Editing a nanobody loop by loop against a DUF6377 domain-containing protein

The target is a DUF6377 domain-containing protein from Bacteroides ovatus, and the sequence used here may be one domain of it.

Target sequence: MFEEVNQLDNFVLVGQQKLENKQYDSLSSMIHNLNSDFNRKSAFADFDRTFLSLFPTFVENFNSLLQPNDKFALENKDALNSTLRIFALIRLGITESEQISEILGYSVNTVYNYRVRTRNKAVDPANFEKNIRKIGL

Starting nanobody sequence: QVQLVESGGGLVQAGGSLRLSCAASGSITNILFVGWYRQAPGKQRELVATIFDSGSIKYADSVKGRFTISRDNAKNTVYLQMNSLKPEDTAVYYCRHLLAGRYNLEDYWGQGTQVTVSS

Every structure and every outcome below is computed, not measured: each verdict on binding is a prediction that rests on how a modeled interface scores.

The first round makes two edits, R96Y/Y103F, and predicted binding becomes far weaker, so the starting design remains the baseline. Both positions are in CDR3, the third of the nanobody's binding loops (numbers simply count along each chain). In the baseline, the side chain of the binder's Arg96 hydrogen-bonds to the backbone of the target's Ser64, while Tyr103 pairs backbone to backbone with the target's Gly136. With both edits in place, the model has no trustworthy placement for either new residue. Losing arginine's long, polar side chain may matter, but this pair cannot say which edit does the harm.

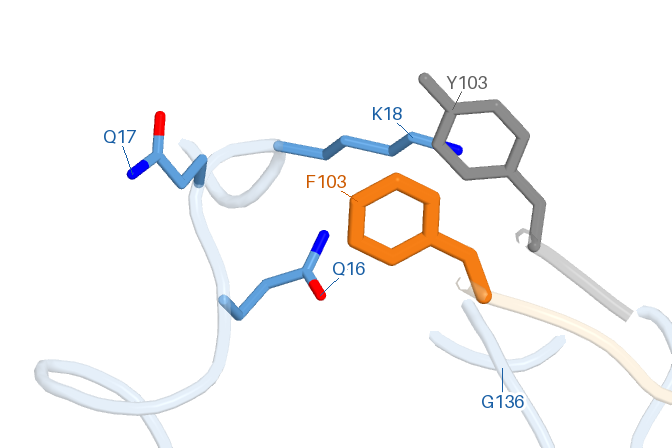
Close-up of the Y103F edit near the target's Gln16, Gln17, Lys18 and Gly136, with the old side chain in gray, the new one in orange and the target in blue. Only one of the repeated predictions is pictured each time, with dashes for its possible hydrogen bonds; the text goes by what most predictions agree on, which may be fewer bonds.

The next round makes R96Y alone. Predicted affinity again falls by a large margin, and the baseline is unchanged. This isolates position 96: replacing the arginine is enough for a large predicted loss, whatever Y103F contributes. The new tyrosine has no reliable modeled position, so its contacts cannot be read. A likely reason is that tyrosine, shorter and uncharged, cannot replace arginine's hydrogen bond to the Ser64 backbone.

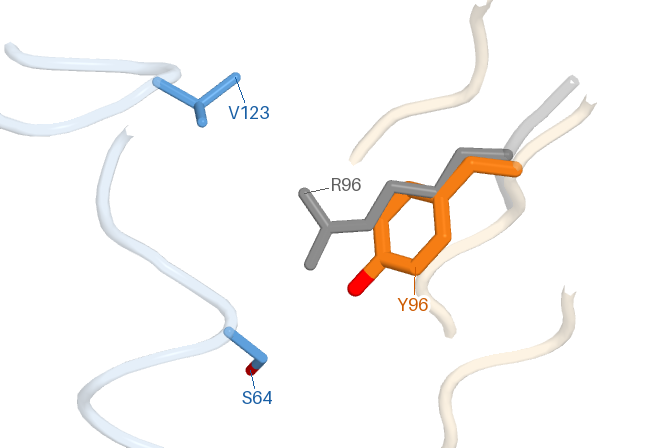
Close-up of the R96Y edit, drawn with the target's Ser64 and Val123.

R102N, also in CDR3, is the single edit of the third round. It is predicted to be deleterious, though the drop is less severe than in the previous two rounds, and the baseline holds. The binder's Arg102 has no lasting contact with the target, and neither does the asparagine that replaces it. The edit swaps a long, positively charged side chain for a short, neutral one, but the contacts do not explain why that should cost anything here.

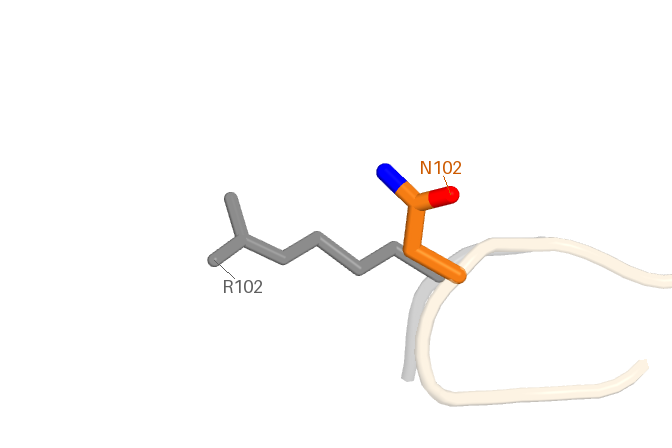
Close-up of the R102N edit, where no target residue lies close enough to be drawn.

Round four pairs two more CDR3 edits, L98F/D107H. Predicted binding is much weaker, and the baseline stays put. The binder's Leu98 rests against the target's Ser64, and its Asp107 only grazes the same serine. Neither replacement settles into a dependable pose. Phenylalanine is bulkier than leucine and may not fit in the same space, but with two edits made together, the blame cannot be assigned.

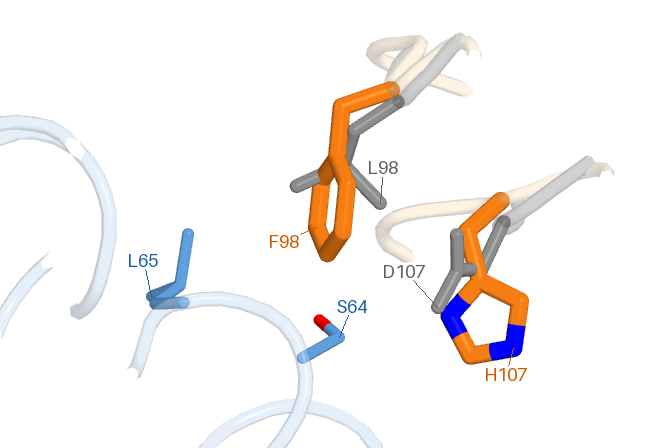
Close-up of the L98F and D107H edits, laid onto the earlier design's pose, with the target's Ser64 and Leu65.

In round five the edits are K58R/Y103F, one in CDR2 and one in CDR3. Together they are predicted to be beneficial, and the design carrying both becomes the new baseline. Lys58 makes only glancing contact with the target's Gln67, Ala122, Val123 and Pro125; the side chain of Arg58 hydrogen-bonds to the backbone of Ala122 and Val123. Phe103 keeps the backbone pairing with the target's Gly136, which does not depend on the tyrosine's lost hydroxyl. The binder's Leu47, a framework residue, also gains packing against Val123. Arginine's broad, polar end group probably helps at position 58, but the two edits are not separated.

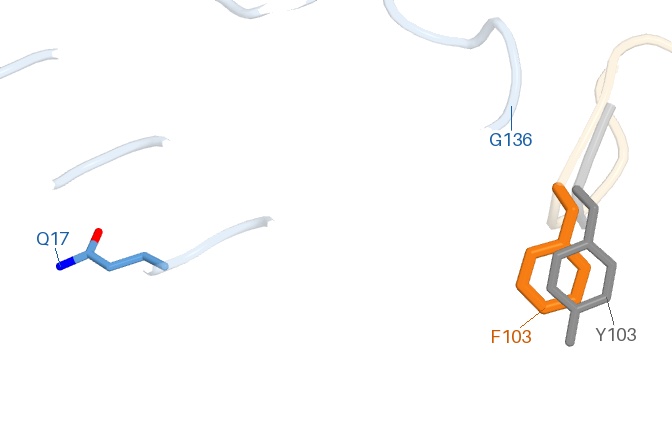
Close-up of the Y103F edit, with the target's Gln17 and Gly136.

Round six tries R96H/L105I, and predicted affinity drops sharply; the baseline is kept. His96 makes no steady contact, so the hydrogen bond to the Ser64 backbone is gone. At position 105, the baseline leucine hydrogen-bonds through its own backbone to the target's Asn61 and packs against Asn61, Leu65, Lys134 and Ile135. Isoleucine keeps the hydrogen bond and the packing on Asn61 and Leu65 but loses Lys134 and Ile135. The binder's Phe33 picks up contact with Leu65, which evidently does not make up the difference. Histidine is shorter than arginine, so lost reach is a plausible part of the problem.

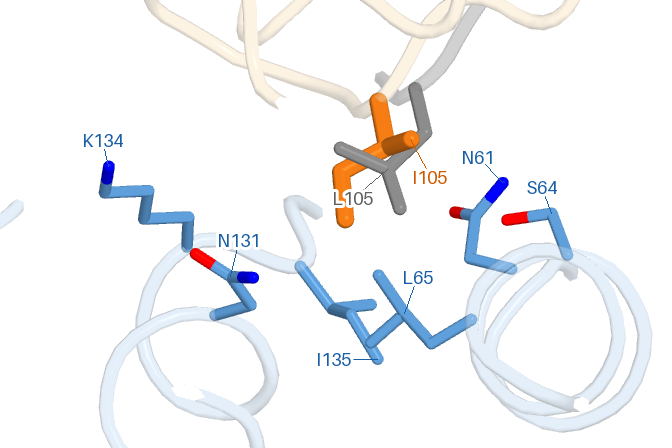
Close-up of the L105I edit, with the target's Asn61, Ser64, Leu65, Asn131, Lys134 and Ile135.

L98M/D107V is the pair in round seven. The prediction is strongly unfavorable, and the baseline does not move. As before, Leu98 packs against the target's Ser64 and Asp107 touches it only lightly; the model offers no reliable position for either Met98 or Val107. Methionine is oily like leucine but longer and more flexible, so leucine's compact shape may matter here. Because valine also removes a negative charge at position 107, the two effects remain tangled.

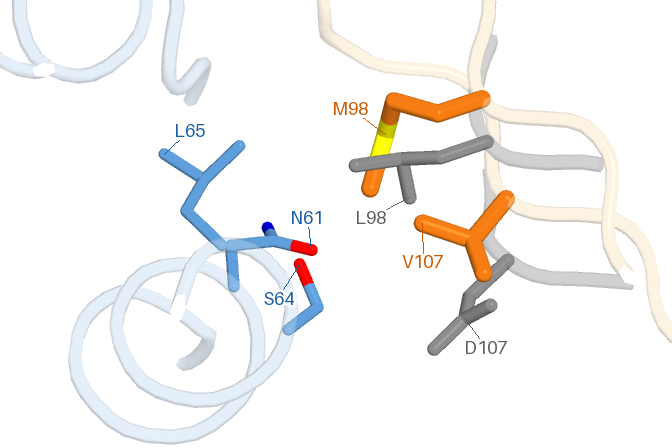
Close-up of the L98M and D107V edits, with the target's Asn61, Ser64 and Leu65.

Round eight makes one edit in CDR1 and one in CDR3, F33R/R96T. Predicted binding is far weaker, leaving the baseline as it was. The binder's Phe33 packs on the target's Val123, a small greasy contact, and Arg96 supplies the side-chain hydrogen bond to the Ser64 backbone. Neither Arg33 nor Thr96 is placed with any confidence. A charged side chain is a poor match for valine, and threonine is much shorter than arginine; either change, or both, could account for the loss.

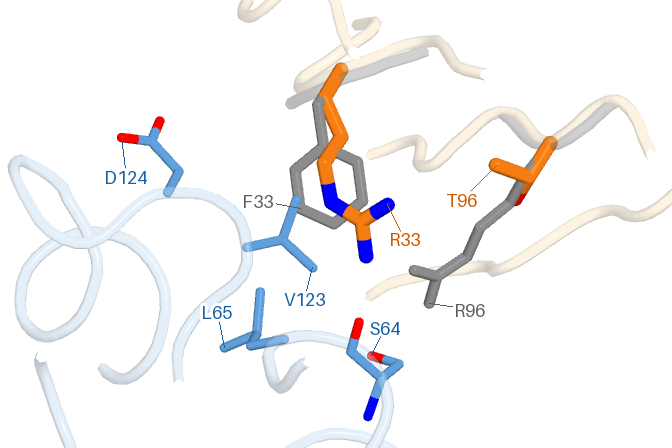
Close-up of the F33R and R96T edits, laid onto the earlier design's pose, with the target's Ser64, Leu65, Val123 and Asp124.

The edits in round nine are F103Y/D107S. They are predicted to be strongly deleterious as a pair, and the baseline carries on unchanged. F103Y restores the starting tyrosine at a position where the baseline's Phe103 pairs backbone to backbone with the target's Gly136. Ser107 replaces an aspartate that barely reaches Ser64. With no credible pose for either residue, the contacts offer no explanation, and the loss cannot be pinned on the added hydroxyl or on the removed charge.

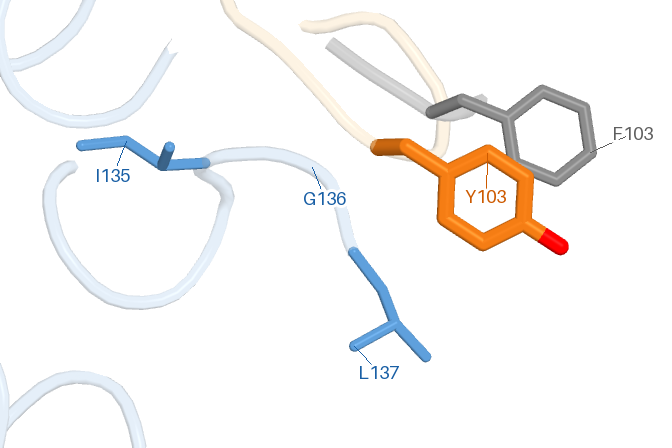
Close-up of the F103Y edit, laid onto the earlier design's pose, with the target's Ile135, Gly136 and Leu137.

Round ten returns to L98F, this time alone. Predicted affinity falls steeply, and the baseline stands. The edit is now isolated: phenylalanine at position 98 is enough to produce a large predicted loss without any change at Asp107. The leucine's packing against the target's Ser64 is replaced by a ring the model cannot place reliably. The simplest inference is size, with the larger aromatic side chain crowding a spot that suits leucine.

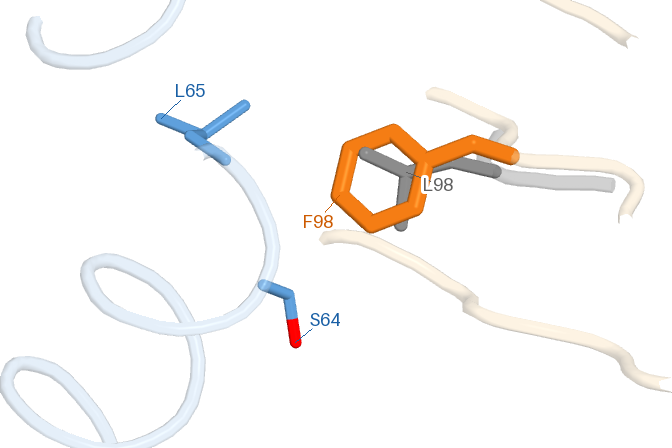
Close-up of the L98F edit, with the target's Ser64 and Leu65.

Round eleven combines T50H in CDR2 with F103W in CDR3. The outcome is a large predicted loss, so the baseline is retained. His50 still packs on the target's Val123, just as Thr50 does. Trp103 packs on Gln17, and its backbone hydrogen bond shifts from Gly136 to the neighboring Leu137. Contacts are therefore exchanged more than lost. Tryptophan's extra bulk may push the loop out of its preferred place, but histidine is also larger than threonine, and the pair does not separate them.

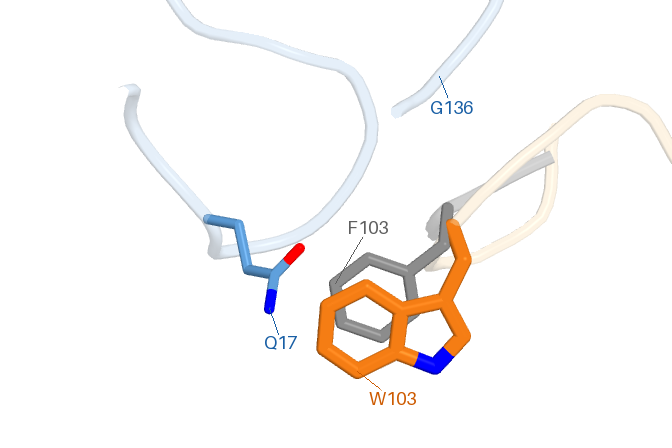
Close-up of the F103W edit, with the target's Gln17 and Gly136.

F33M/F103Y are the edits of round twelve. Predicted binding weakens greatly, and the baseline remains in force. Met33 would keep an oily side chain near the target's Val123 but gives up the aromatic ring, while Tyr103 puts the hydroxyl back beside Gly136. Neither has a pose worth interpreting. Phenylalanine's flat, rigid ring may suit Val123 better than a flexible methionine does, but this remains a guess while F103Y is present too.

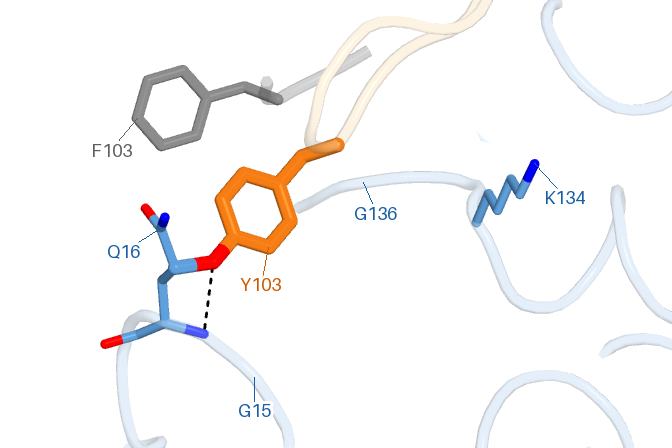
Close-up of the F103Y edit, with the target's Gly15, Gln16, Lys134 and Gly136.

Round thirteen tests L105I by itself. It is predicted to be highly deleterious, and the baseline is not replaced. This settles one question from the earlier pair: isoleucine at position 105 does serious predicted damage even with Arg96 intact. The baseline's Leu105 packs on the target's Asn61, Leu65, Lys134 and Ile135, whereas Ile105 has no trustworthy placement this time. The two side chains are equally oily and equal in size, so the difference probably lies in shape, as isoleucine branches closer to the backbone.

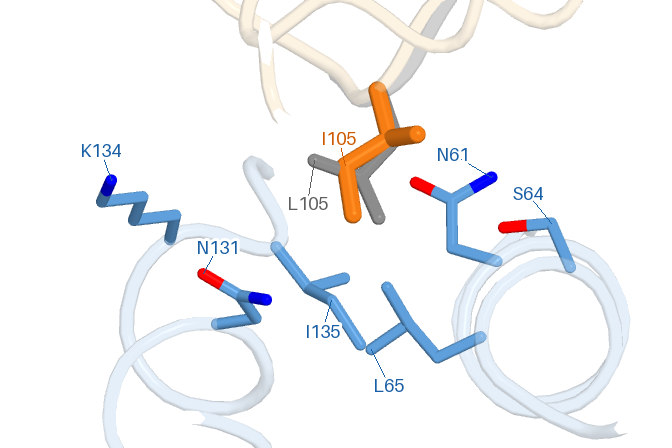
Close-up of the L105I edit, with the target's Asn61, Ser64, Leu65, Asn131, Lys134 and Ile135.

In round fourteen the edit is N104G, in CDR3. Predicted binding is stronger, and Gly104 joins the baseline. On paper this looks like a loss: Asn104 hydrogen-bonds to the target's Thr57, while glycine has no side chain to do so and only brushes Asn61, Lys134, Ile135 and Gly136. The listed contacts do not explain the gain. One possibility is that glycine's small size and flexibility let the loop settle more comfortably against the target.

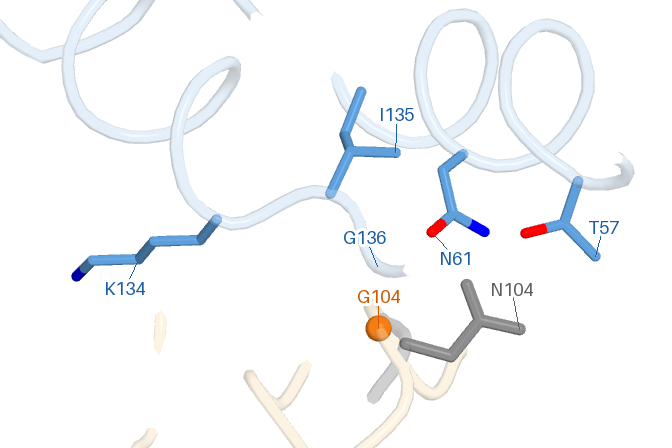
Close-up of the N104G edit, with the target's Thr57, Asn61, Lys134, Ile135 and Gly136.

Round fifteen edits the same stretch with F103Y/G104P. Predicted affinity is far lower, and the baseline stays in place. In that baseline, Phe103 touches the target's Gln17, Gly136 and Leu137 only lightly. Tyr103 packs on Ile135 and Gly136, and Pro104 packs on Thr57, so the edited pair appears to gain contact while losing ground. Proline is rigid where glycine is flexible, which may force the loop into a costly shape, though F103Y could share the blame.

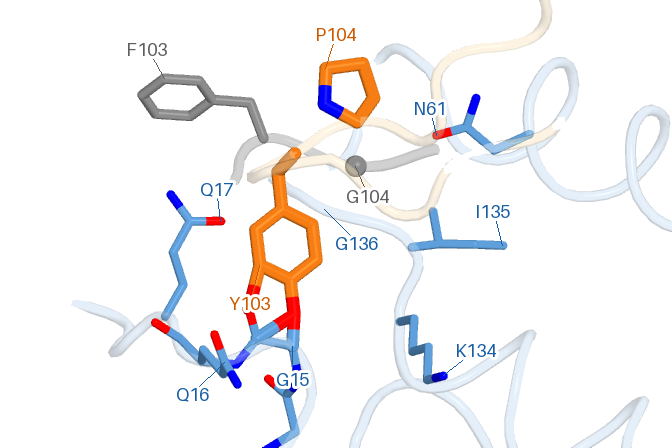
Close-up of the F103Y and G104P edits, with target residues including Gln17, Asn61, Lys134, Ile135 and Gly136.

Round sixteen brings F52N in CDR2 together with L105F in CDR3. The pair is predicted to be beneficial, and both edits enter the baseline. Phe52 packs on the target's Val123 and Asp124; Asn52 gives up Val123 but hydrogen-bonds to Asp124. Phe105 keeps the backbone hydrogen bond to Asn61 and the same packing partners as leucine. Meanwhile the binder's Asp53, itself unedited, now hydrogen-bonds to Asn127 and forms salt bridges with Lys130 and Lys134. A polar asparagine plausibly suits this charged patch better than phenylalanine, but the credit belongs to the pair.

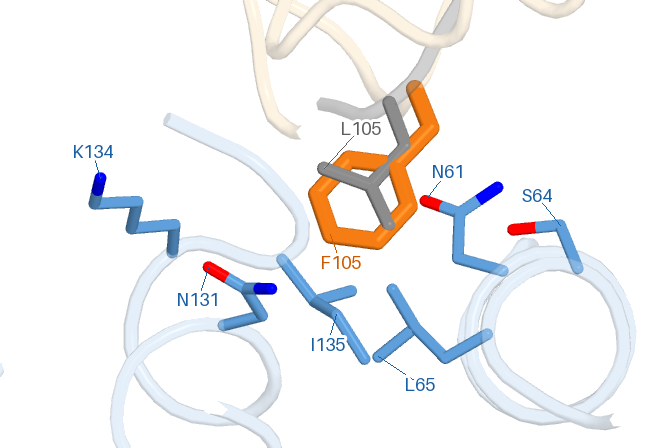
Close-up of the L105F edit, with the target's Asn61, Ser64, Leu65, Asn131, Lys134 and Ile135.

D53Y, in CDR2, is the only edit in round seventeen. It is predicted to weaken binding severely, and the baseline is kept. The aspartate it removes is the one that bridges to the target's Lys130 and Lys134 and hydrogen-bonds to Asn127. Tyrosine carries no negative charge to offer the two lysines, which is the likeliest reason for the loss, and its own position in the model is too uncertain to interpret.

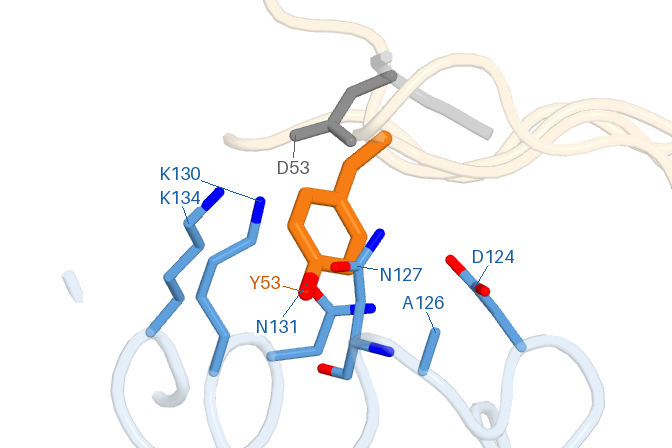
Close-up of the D53Y edit, laid onto the earlier design's pose, with the target's Asp124, Asn127, Lys130, Asn131 and Lys134.

Round eighteen makes F33E in CDR1. Predicted binding is again far weaker, and the baseline stands. Phe33 packs on the target's Val123; glutamate would place a negative charge beside that oily side chain, a poor chemical match. Its pose is not reliable enough to show more. Since this edit is made alone, it does show that position 33 matters in its own right.

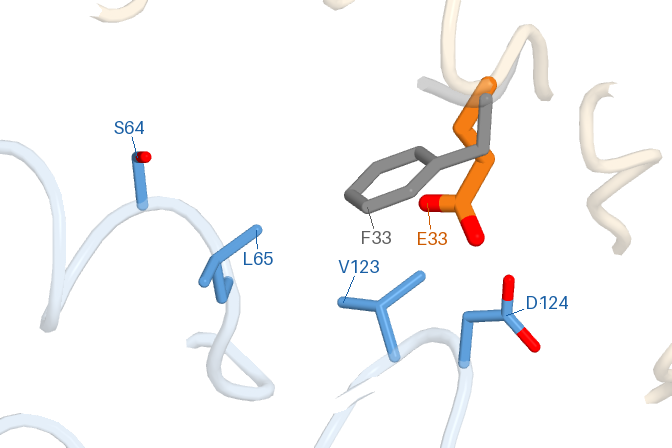
Close-up of the F33E edit, laid onto the earlier design's pose, with the target's Ser64, Leu65, Val123 and Asp124.

The best design overall is therefore the baseline set by F52N/L105F, which also carries K58R, Y103F and N104G. Its predicted binding is far stronger than that of the starting nanobody, and its modeled interface is a confident one.

Final nanobody sequence: QVQLVESGGGLVQAGGSLRLSCAASGSITNILFVGWYRQAPGKQRELVATINDSGSIRYADSVKGRFTISRDNAKNTVYLQMNSLKPEDTAVYYCRHLLAGRFGFEDYWGQGTQVTVSS

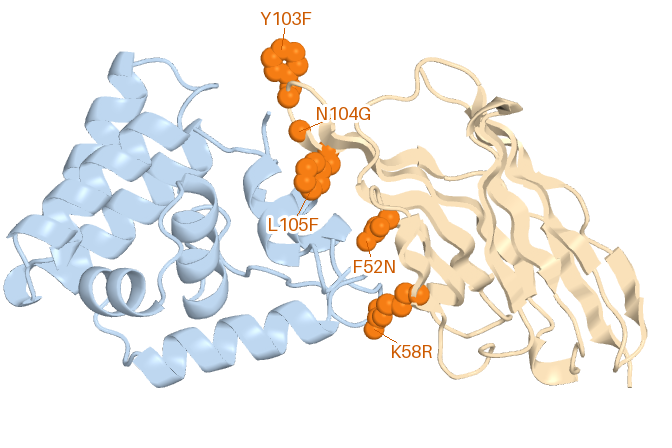
The whole final complex, with the target in pale blue, the binder in pale orange and the side chains that differ from the start as orange spheres.

What does this target want from a binder? Around the target's Ser64, the predictions favor arginine at position 96, whose side chain hydrogen-bonds to the serine's backbone. Tyrosine fails there alone, and histidine and threonine fail in pairs. Leucine is favored at 98: phenylalanine is costly by itself, and methionine does poorly alongside a second edit.

Position 105 needs a large oily side chain that covers Asn61, Leu65, Lys134 and Ile135. Leucine serves, phenylalanine sits in an improved pair, and isoleucine is best avoided. Beside it, glycine is favored at 104, while proline appears in a failed pair. Phenylalanine at 103 arrives with a gain, and tyrosine or tryptophan there only ever accompanies a loss, but no round isolates that position.

On the other side of the site, the predictions favor an aromatic phenylalanine at 33 against Val123, and glutamate there is clearly unfavorable. An aspartate at 53 suits the lysines at 130 and 134, and giving up its charge is expected to be costly. Arginine at 58 and asparagine at 52 look helpful through their polar contacts with the stretch from Val123 to Pro125, though each came with a partner edit.

Two cautions remain. Arg102 seems worth keeping even though it touches nothing, and more contacts do not guarantee a better prediction, as the tyrosine and proline pair at 103 and 104 shows.